Nanobody variants against the N-terminal domain of DjlA

The target was a co-chaperone DjlA N-terminal domain-containing protein from Flavobacteriia.

Target sequence: MKNNDWTREEFLAYVLLYAAHCDYFEDSAELNFILSKVDDKTFHRIHTEVVVDAEDQKLDKIQQYVSENNLSQSEKEAIIRDIKNVFFADGTVDIFEKNLFAVLKKIIG

Starting nanobody, numbered sequentially along the chain: QVQLQESGGGLVQAGGSLRLSCAASGRIDDNFLMGWFRQAPGKEREFVAAVHLIDDWTYNADSVKGRFTISRDNAKNTVSLQMNSLKPEDTAVYYCAAIELDPGSFGAKWYWGQGTQVTVSS

Here is the predicted structure of the unmutated complex.
Amino acid sequence: MKNNDWTREEFLAYVLLYAAHCDYFEDSAELNFILSKVDDKTFHRIHTEVVVDAEDQKLDKIQQYVSENNLSQSEKEAIIRDIKNVFFADGTVDIFEKNLFAVLKKIIG
Amino acid sequence: QVQLQESGGGLVQAGGSLRLSCAASGRIDDNFLMGWFRQAPGKEREFVAAVHLIDDWTYNADSVKGRFTISRDNAKNTVSLQMNSLKPEDTAVYYCAAIELDPGSFGAKWYWGQGTQVTVSS
């Protein structure tokens, strides 16, 4: 059973940490941005989930949350903006990041 | 350096119980989580359960939720996995893991045990 019990804040943390993990460039700007959106306890627990979840399971969990929860248009736009801020934090983006952003935008949006 | 030693594996009938233990030696602090992964023949290693050493928060894979319980002993660097209501699909090599998560980094540093075989017969 793939029941997803995330709060809105936990879902946002998971998506942003997933995006940061896929961006092979780790810097403090991405970390500080994510910590501005979620509290330390949520970050720590969701970081664990992202680290231990199998790669194919990660996208499935994101898709499942969106399918089971009725996100408003304004919520979707805010989430997409936050994902963009993670991918583009230092002003550089490669083709892999653009393709992943397109996938996440399609799932959420 | 962190070294991990599993024990408690074996052969058990479906519906039965086993308790796995993992003893850690070396420098383990609050930045770590400890947990269990398993690998069945021909399959990828999959997450089973973990516990944070800072606050004892636990996270279980859906496939074992309600059947497996992870716990730790604060006086010893030991984590245990109580496995109840075992099924043939739980058959696997079970690996203890220690994972160092640093809030100043997105990376993780992994330490693995040698594994212990669990076989569940029908």

All structures and binding effects were predicted by computer, and none was measured.

The first mutant was W57→Y + G104→K. In the nanobody's CDR2, W57 lay against the target's R45 and T48, while G104 in CDR3 grazed the target's L31. Predicted affinity decreased. The tyrosine kept R45 but lost T48, and the lysine found no steady partner. The binder's H52 and Y59 also lost some packing, and its E44 came near the target's like-charged D56. The smaller ring may have covered the helix less well, although either swap could have contributed.

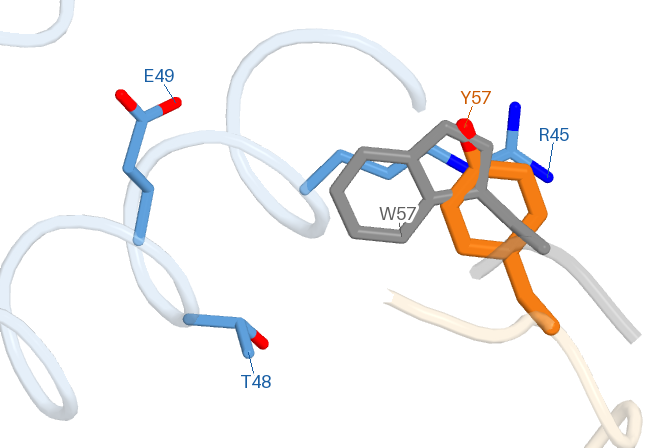
W57→Y beside target residues R45, T48 and E49, with the old side chain in gray, the new one in orange and the target's residues in blue. Each close-up shows one of several predicted models, with close polar atoms joined by dashes; a bond that most other predictions lack is treated as absent in the text.

Next came L33→F + D55→E. L33 in CDR1 rested on the target's T48, and D55 in CDR2 formed a salt bridge with its R45. By the model, this mutant was far less likely to bind. It could not be placed on the target with confidence, so any reason is a guess: the ring may have been too bulky, or the longer acid poorly positioned.

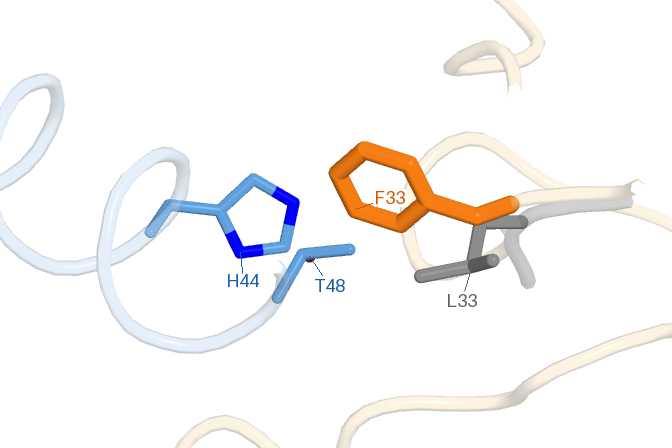
L33→F with the target's H44 and T48.

L33→A + H52→L altered the same leucine over T48, along with a CDR2 histidine that hydrogen-bonded to the target's H44 and T48 and leaned on H44 and R45. Predicted affinity increased, and the pair became the incumbent, the design to beat. Alanine only brushed T48, while leucine kept the packing on H44 and R45. Those hydrogen bonds were apparently dispensable, perhaps because a nonpolar side chain costs less to bury, but neither swap was tested alone.

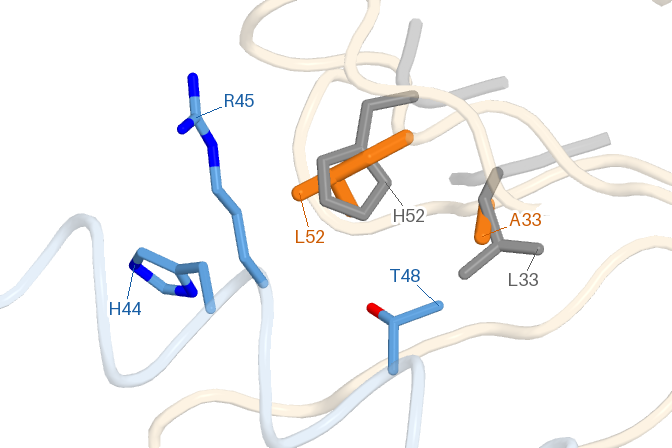
H52→L and L33→A with the target's H44, R45 and T48.

Y59→R replaced a CDR2 tyrosine that, in the new incumbent, hydrogen-bonded to the backbone of the target's R45 and lay over T48 and E49. The model judged binding less likely. Arginine made salt bridges with the target's E49 and D53, but lost the R45 and T48 contacts and approached the positive K61. The new charge pairs seemingly did not repay the trade.

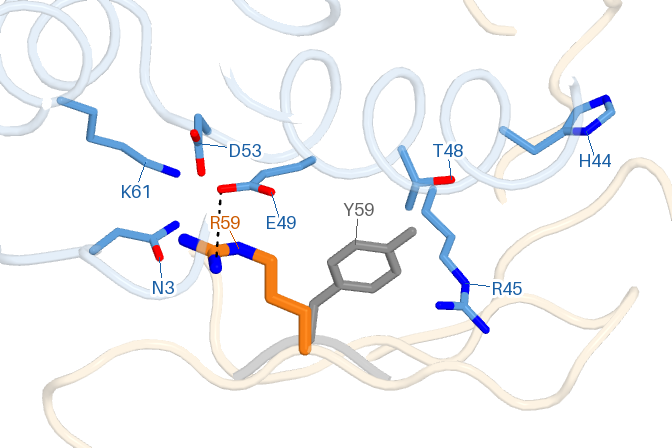
Y59→R among the target's N3, H44, R45, T48, E49, D53 and K61.

Y59→I + S105→K removed that same tyrosine from R45, T48 and E49, and changed a CDR3 serine that skimmed the target's H47. Predicted affinity held about level, so the incumbent stayed. Isoleucine retained only E49, while lysine gained a salt bridge with the target's E26. A gain in one loop may have offset a loss in the other.

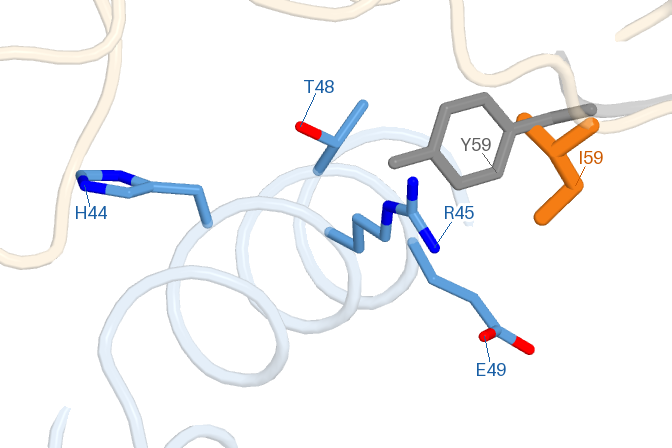
Y59→I with the target's H44, R45, T48 and E49.

In Y59→Q + G107→L, the tyrosine's partner was a CDR3 glycine in light contact with the target's H21, E26 and H47. This time predicted affinity fell. Glutamine also retained only E49, the new leucine lay against E26, and the binder's L52 reached T48. Losing the aromatic ring or constraining the loop at its glycine could each explain the decline.

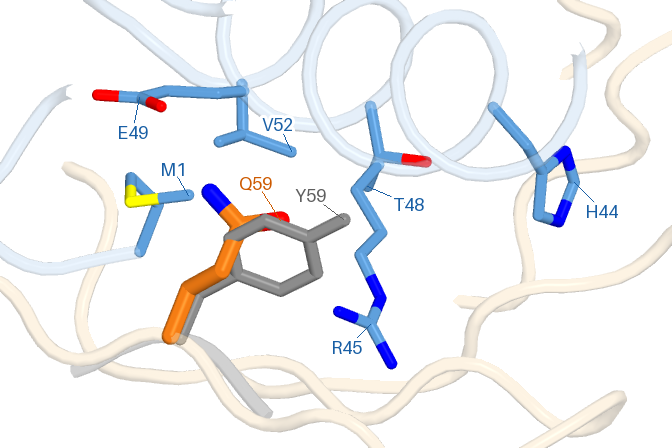
Y59→Q with the target's M1, H44, R45, T48, E49 and V52.

W57→E put an acid in place of the tryptophan resting on the target's R45. Predicted affinity dropped sharply, and the model found no reliable binding arrangement. A glutamate near an arginine looks attractive on paper, but this single swap suggested that the position needed a broad surface to cover R45 more than an opposite charge.

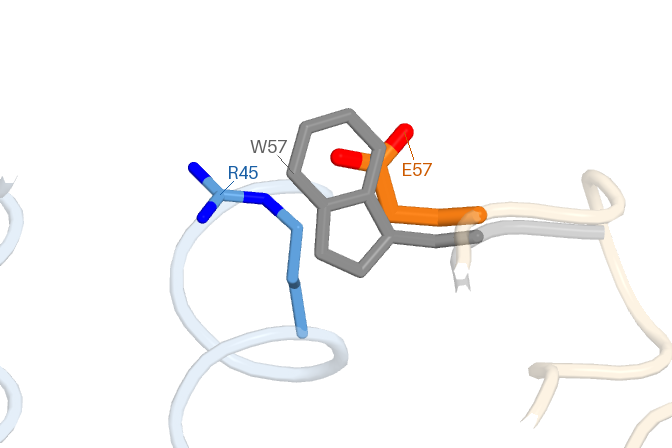
W57→E beside the target's R45.

P103→I changed a CDR3 proline that scarcely reached the target's L31. The mutant was more likely to bind, by the model, and took over as incumbent. Isoleucine settled against the target's L31, F43 and H44. The binder's G107 gained a backbone hydrogen bond to H47 and its W110 reached V52, although its F106 left E26. The branched side chain probably filled a largely hydrophobic patch that proline had left open.

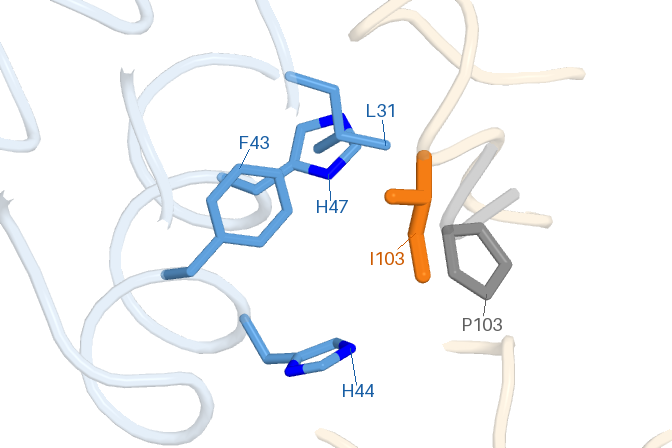
P103→I with the target's L31, F43, H44 and H47.

W57→Y + I103→P followed. The tryptophan now touched the target's M1 and R45, and the isoleucine its L31, F43 and H44. The result was a decrease in predicted affinity. Tyrosine held only R45, and proline again just grazed L31. The binder's L101 gained V51, but backbone hydrogen bonds from its F106 to H21 and G107 to H47 disappeared. Undoing the isoleucine likely explained at least part of the loss.

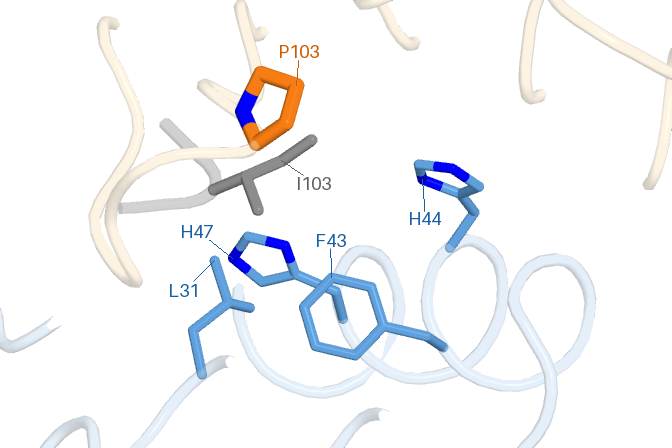
I103→P with the target's L31, F43, H44 and H47.

G104→K was then tried alone, at a CDR3 glycine with no lasting contact on the target. Predicted affinity was essentially unchanged, and the swap was not kept. Lysine only brushed the target's E26 and D27, probably remaining too exposed and mobile to gain much from those acids.

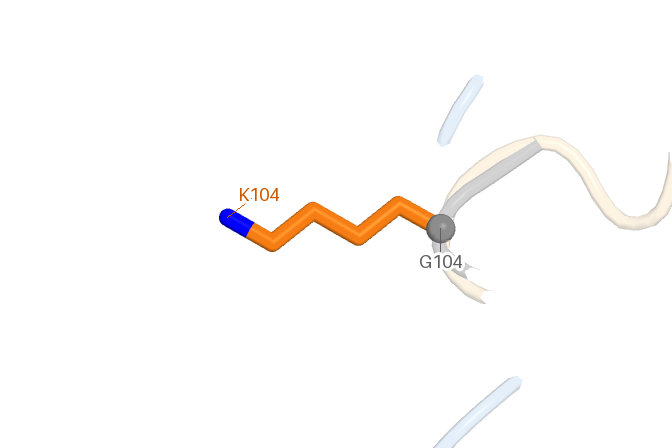
G104→K, with no target residue near enough to be drawn.

I54→R + G104→K combined that swap with one in CDR2, where the isoleucine likewise had no steady partner. Predicted affinity rose, and both swaps were carried forward. Arginine lay against the target's H44, lysine skimmed D27, and the binder's L101 picked up V51. Because lysine alone had made little difference, the arginine's reach to H44 was the likelier source, though the two may have cooperated.

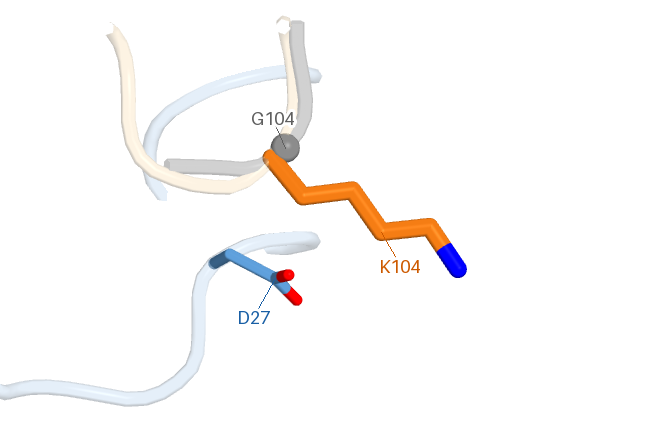
G104→K near the target's D27.

R54→Q removed the charge from the side chain now touching the target's H44. The model rated binding about equally likely, and arginine stayed. Glutamine made the same contact, suggesting that reaching the histidine mattered more than being positive.

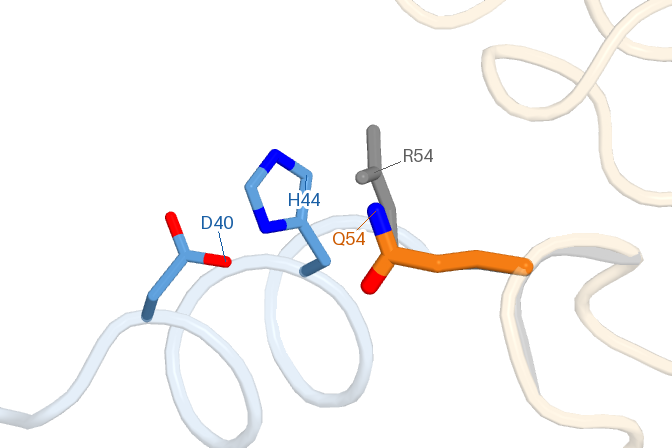
R54→Q with the target's D40 and H44.

L52→Y + L101→F exchanged two leucines for aromatics. L52 sat on the target's H44 and R45, and L101 in CDR3 on its H47, T48 and V51. Binding became less likely in the model. Phenylalanine kept the leucine's partners, but tyrosine lost R45. The binder's I103 also left L31 and F43, and its F106 lost a backbone hydrogen bond to H47. Gains elsewhere, including a salt bridge from its R54 to the target's D40, did not compensate. The added bulk may have pushed CDR3 out of place.

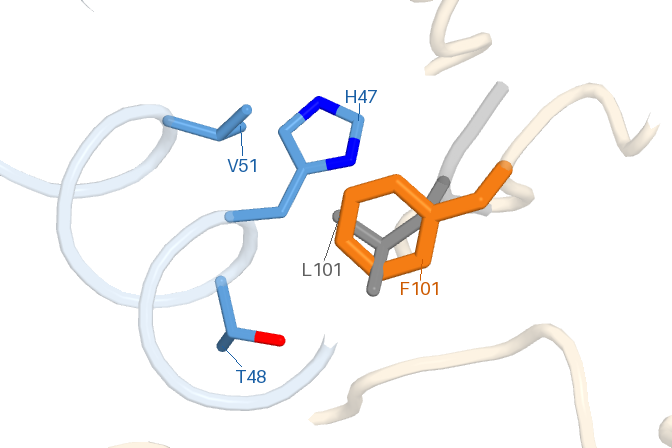
L101→F with the target's H47, T48 and V51.

R54→G + I99→T took away the arginine on the target's H44 and changed a CDR3 isoleucine at the edge of its V51 and V52. A large decrease in predicted affinity followed. Glycine made no steady contact, and threonine only grazed V51. The binder's W57 gained E49, but its framework F37 lost V52 and its F106 lost F43. The altered residues' own contacts hardly explained so large a fall, so looser support for the loops was a possible cause.

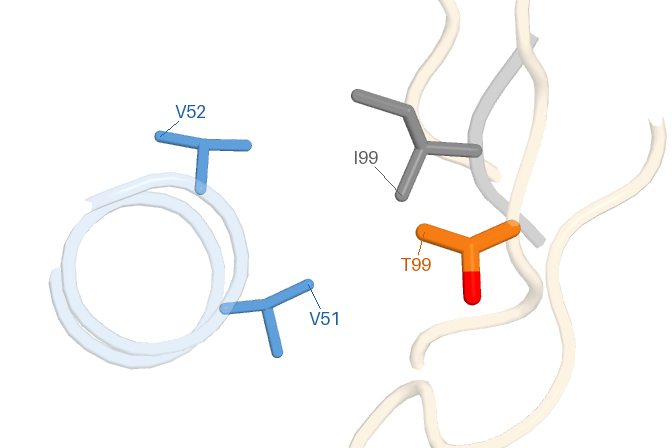
I99→T with the target's V51 and V52.

Then came Y59→K + D102→H. In this incumbent, the tyrosine covered the target's E49, V52 and D53 and hydrogen-bonded to D53 and K61, while D102 in CDR3 lightly touched H47. Predicted affinity barely moved, and neither swap was retained. Lysine formed a salt bridge with E49 but sat near K61, histidine remained peripheral, and the binder's I103 regained H44. The contacts did not make clear why this pair was tolerated when arginine at 59 had not been.

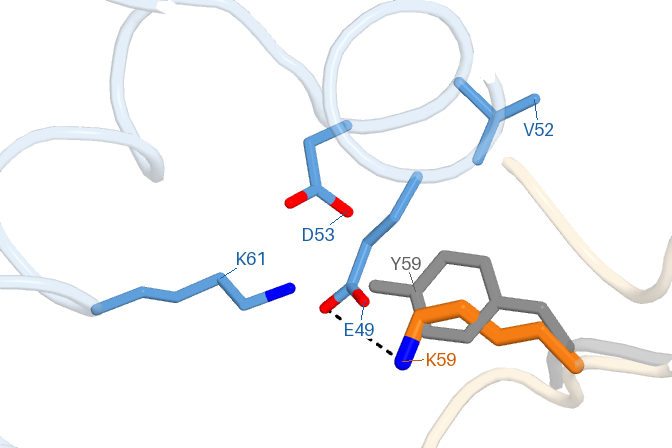
Y59→K with the target's E49, V52, D53 and K61.

D102→F changed only the aspartate at the fringe of the target's H47. Again the model saw no real difference, and the incumbent stood. The ring merely brushed H47, although the binder's I103 touched H44 once more. Position 102 apparently lay too far outside the interface for its chemistry to matter much.

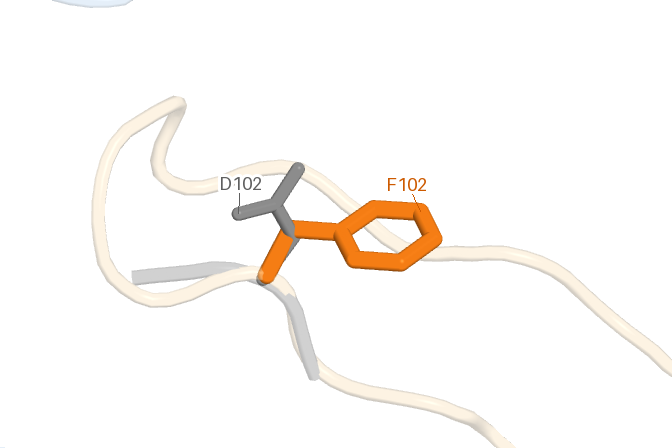
D102→F, with no target residue close enough to be shown.

L52→Y + Y59→F enlarged the leucine on the target's H44 and R45 and removed the hydroxyl from the tyrosine bonded to its D53 and K61. Predicted affinity went down. Y52 again lost R45, while F59 lay over R45, T48 and E49 without those hydrogen bonds. The binder's W57 lost T48, and the bridge from its R54 to D40 reappeared. Crowding at 52 would fit both mutants carrying tyrosine there, but the missing hydroxyl could also have mattered.

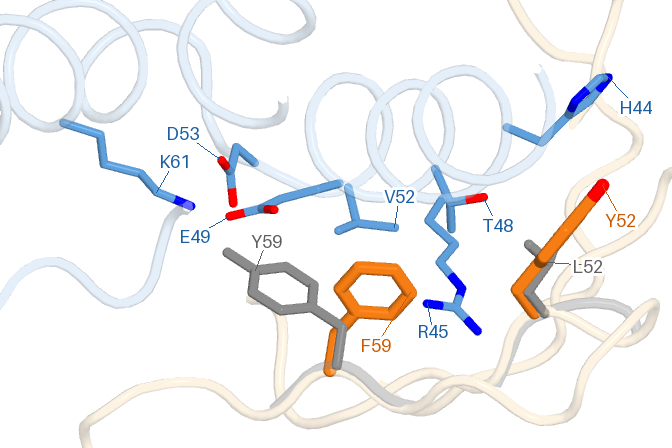
Y59→F and L52→Y with the target's H44, R45, T48, E49, V52, D53 and K61.

W57→Y + Y59→R changed the tryptophan on the target's R45 and T48 and the tyrosine spanning its E49, V52, D53 and K61. By the model, the mutant was less likely to bind. Y57 kept only R45, and R59 bridged to E49 and D53 but lost V52 and came close to K61. Once more, salt bridges seemed unable to make up for reduced aromatic coverage.

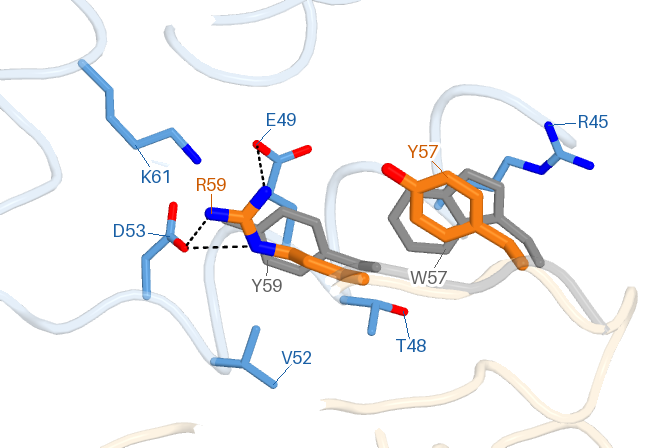
Y59→R and W57→Y with the target's R45, T48, E49, V52, D53 and K61.

L52→I + L101→V put beta-branched residues in place of the leucine on the target's H44 and R45 and the one on its H47, T48 and V51. Predicted affinity decreased steeply. Isoleucine kept its partners and added T48, but valine reached only H47. The binder's W57 also lost T48, and its I103 lost L31. A gap left by the shorter valine was a plausible cause, though the swaps were not separated.

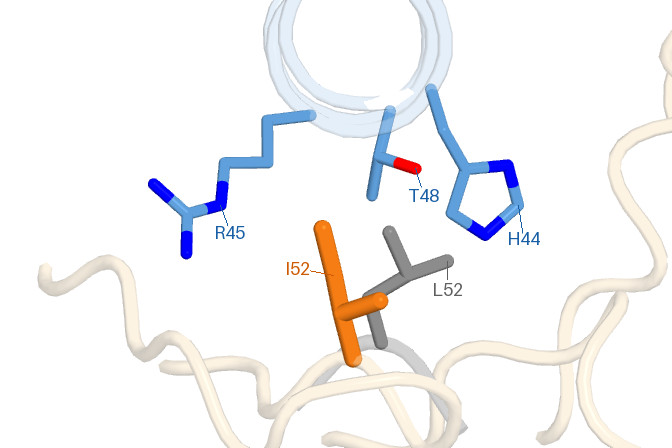
L52→I with the target's H44, R45 and T48.

The best design overall therefore carried L33→A + H52→L + I54→R + P103→I + G104→K. Its modelled interface was confident, and its predicted affinity was far above that of the starting nanobody.

Final sequence: QVQLQESGGGLVQAGGSLRLSCAASGRIDDNFAMGWFRQAPGKEREFVAAVLLRDDWTYNADSVKGRFTISRDNAKNTVSLQMNSLKPEDTAVYYCAAIELDIKSFGAKWYWGQGTQVTVSS

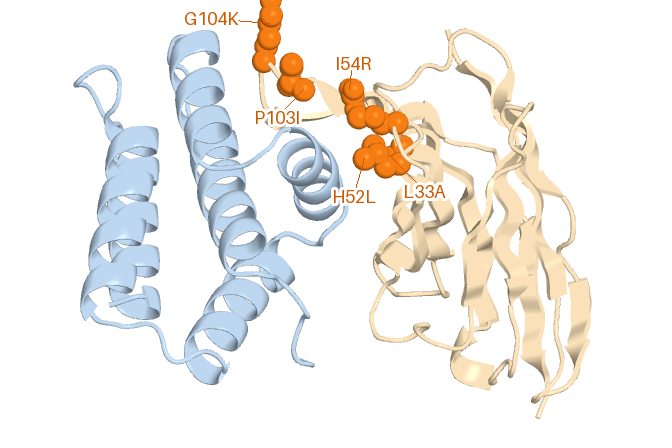
The whole final complex, with the target in pale blue, the binder in pale orange and the side chains that differ from the start as orange spheres.

Taken together, the predictions favored close, largely hydrophobic coverage of the target's helical surface from F43 to V52. In the binder's CDR2, that meant leucine at 52, adopted along with alanine at 33 in CDR1, and tryptophan at 57 over the target's R45 and T48. Position 54 suited a side chain able to reach H44, either arginine or glutamine, and D55 supplied a salt bridge to R45. Tyrosine at 59 combined packing with hydrogen bonds, and no mutant replacing it did better.

In CDR3, the predictions favored leucine at 101 against the target's H47, T48 and V51, and isoleucine at 103 against its L31 and F43. The binder's F106 sat among the target's L17, A20, H21, E30, L31, I34 and F43, while its F37, F47, A108 and W110 covered the valines at target positions 51 and 52. These five binder residues were never swapped, so their importance was inferred from contacts alone. Positions 102 and 104 tolerated the changes tried singly.

The clearest things to avoid were glutamate at 57 and arginine at 59. Tyrosine at 52 or 57, phenylalanine at 33, glutamate at 55, phenylalanine or valine at 101, glycine at 54 and threonine at 99 were also suspect, though each appeared only in paired swaps. Added salt bridges were no guarantee of progress, and the model generally preferred side chains that fitted the surface without disturbing their neighbors.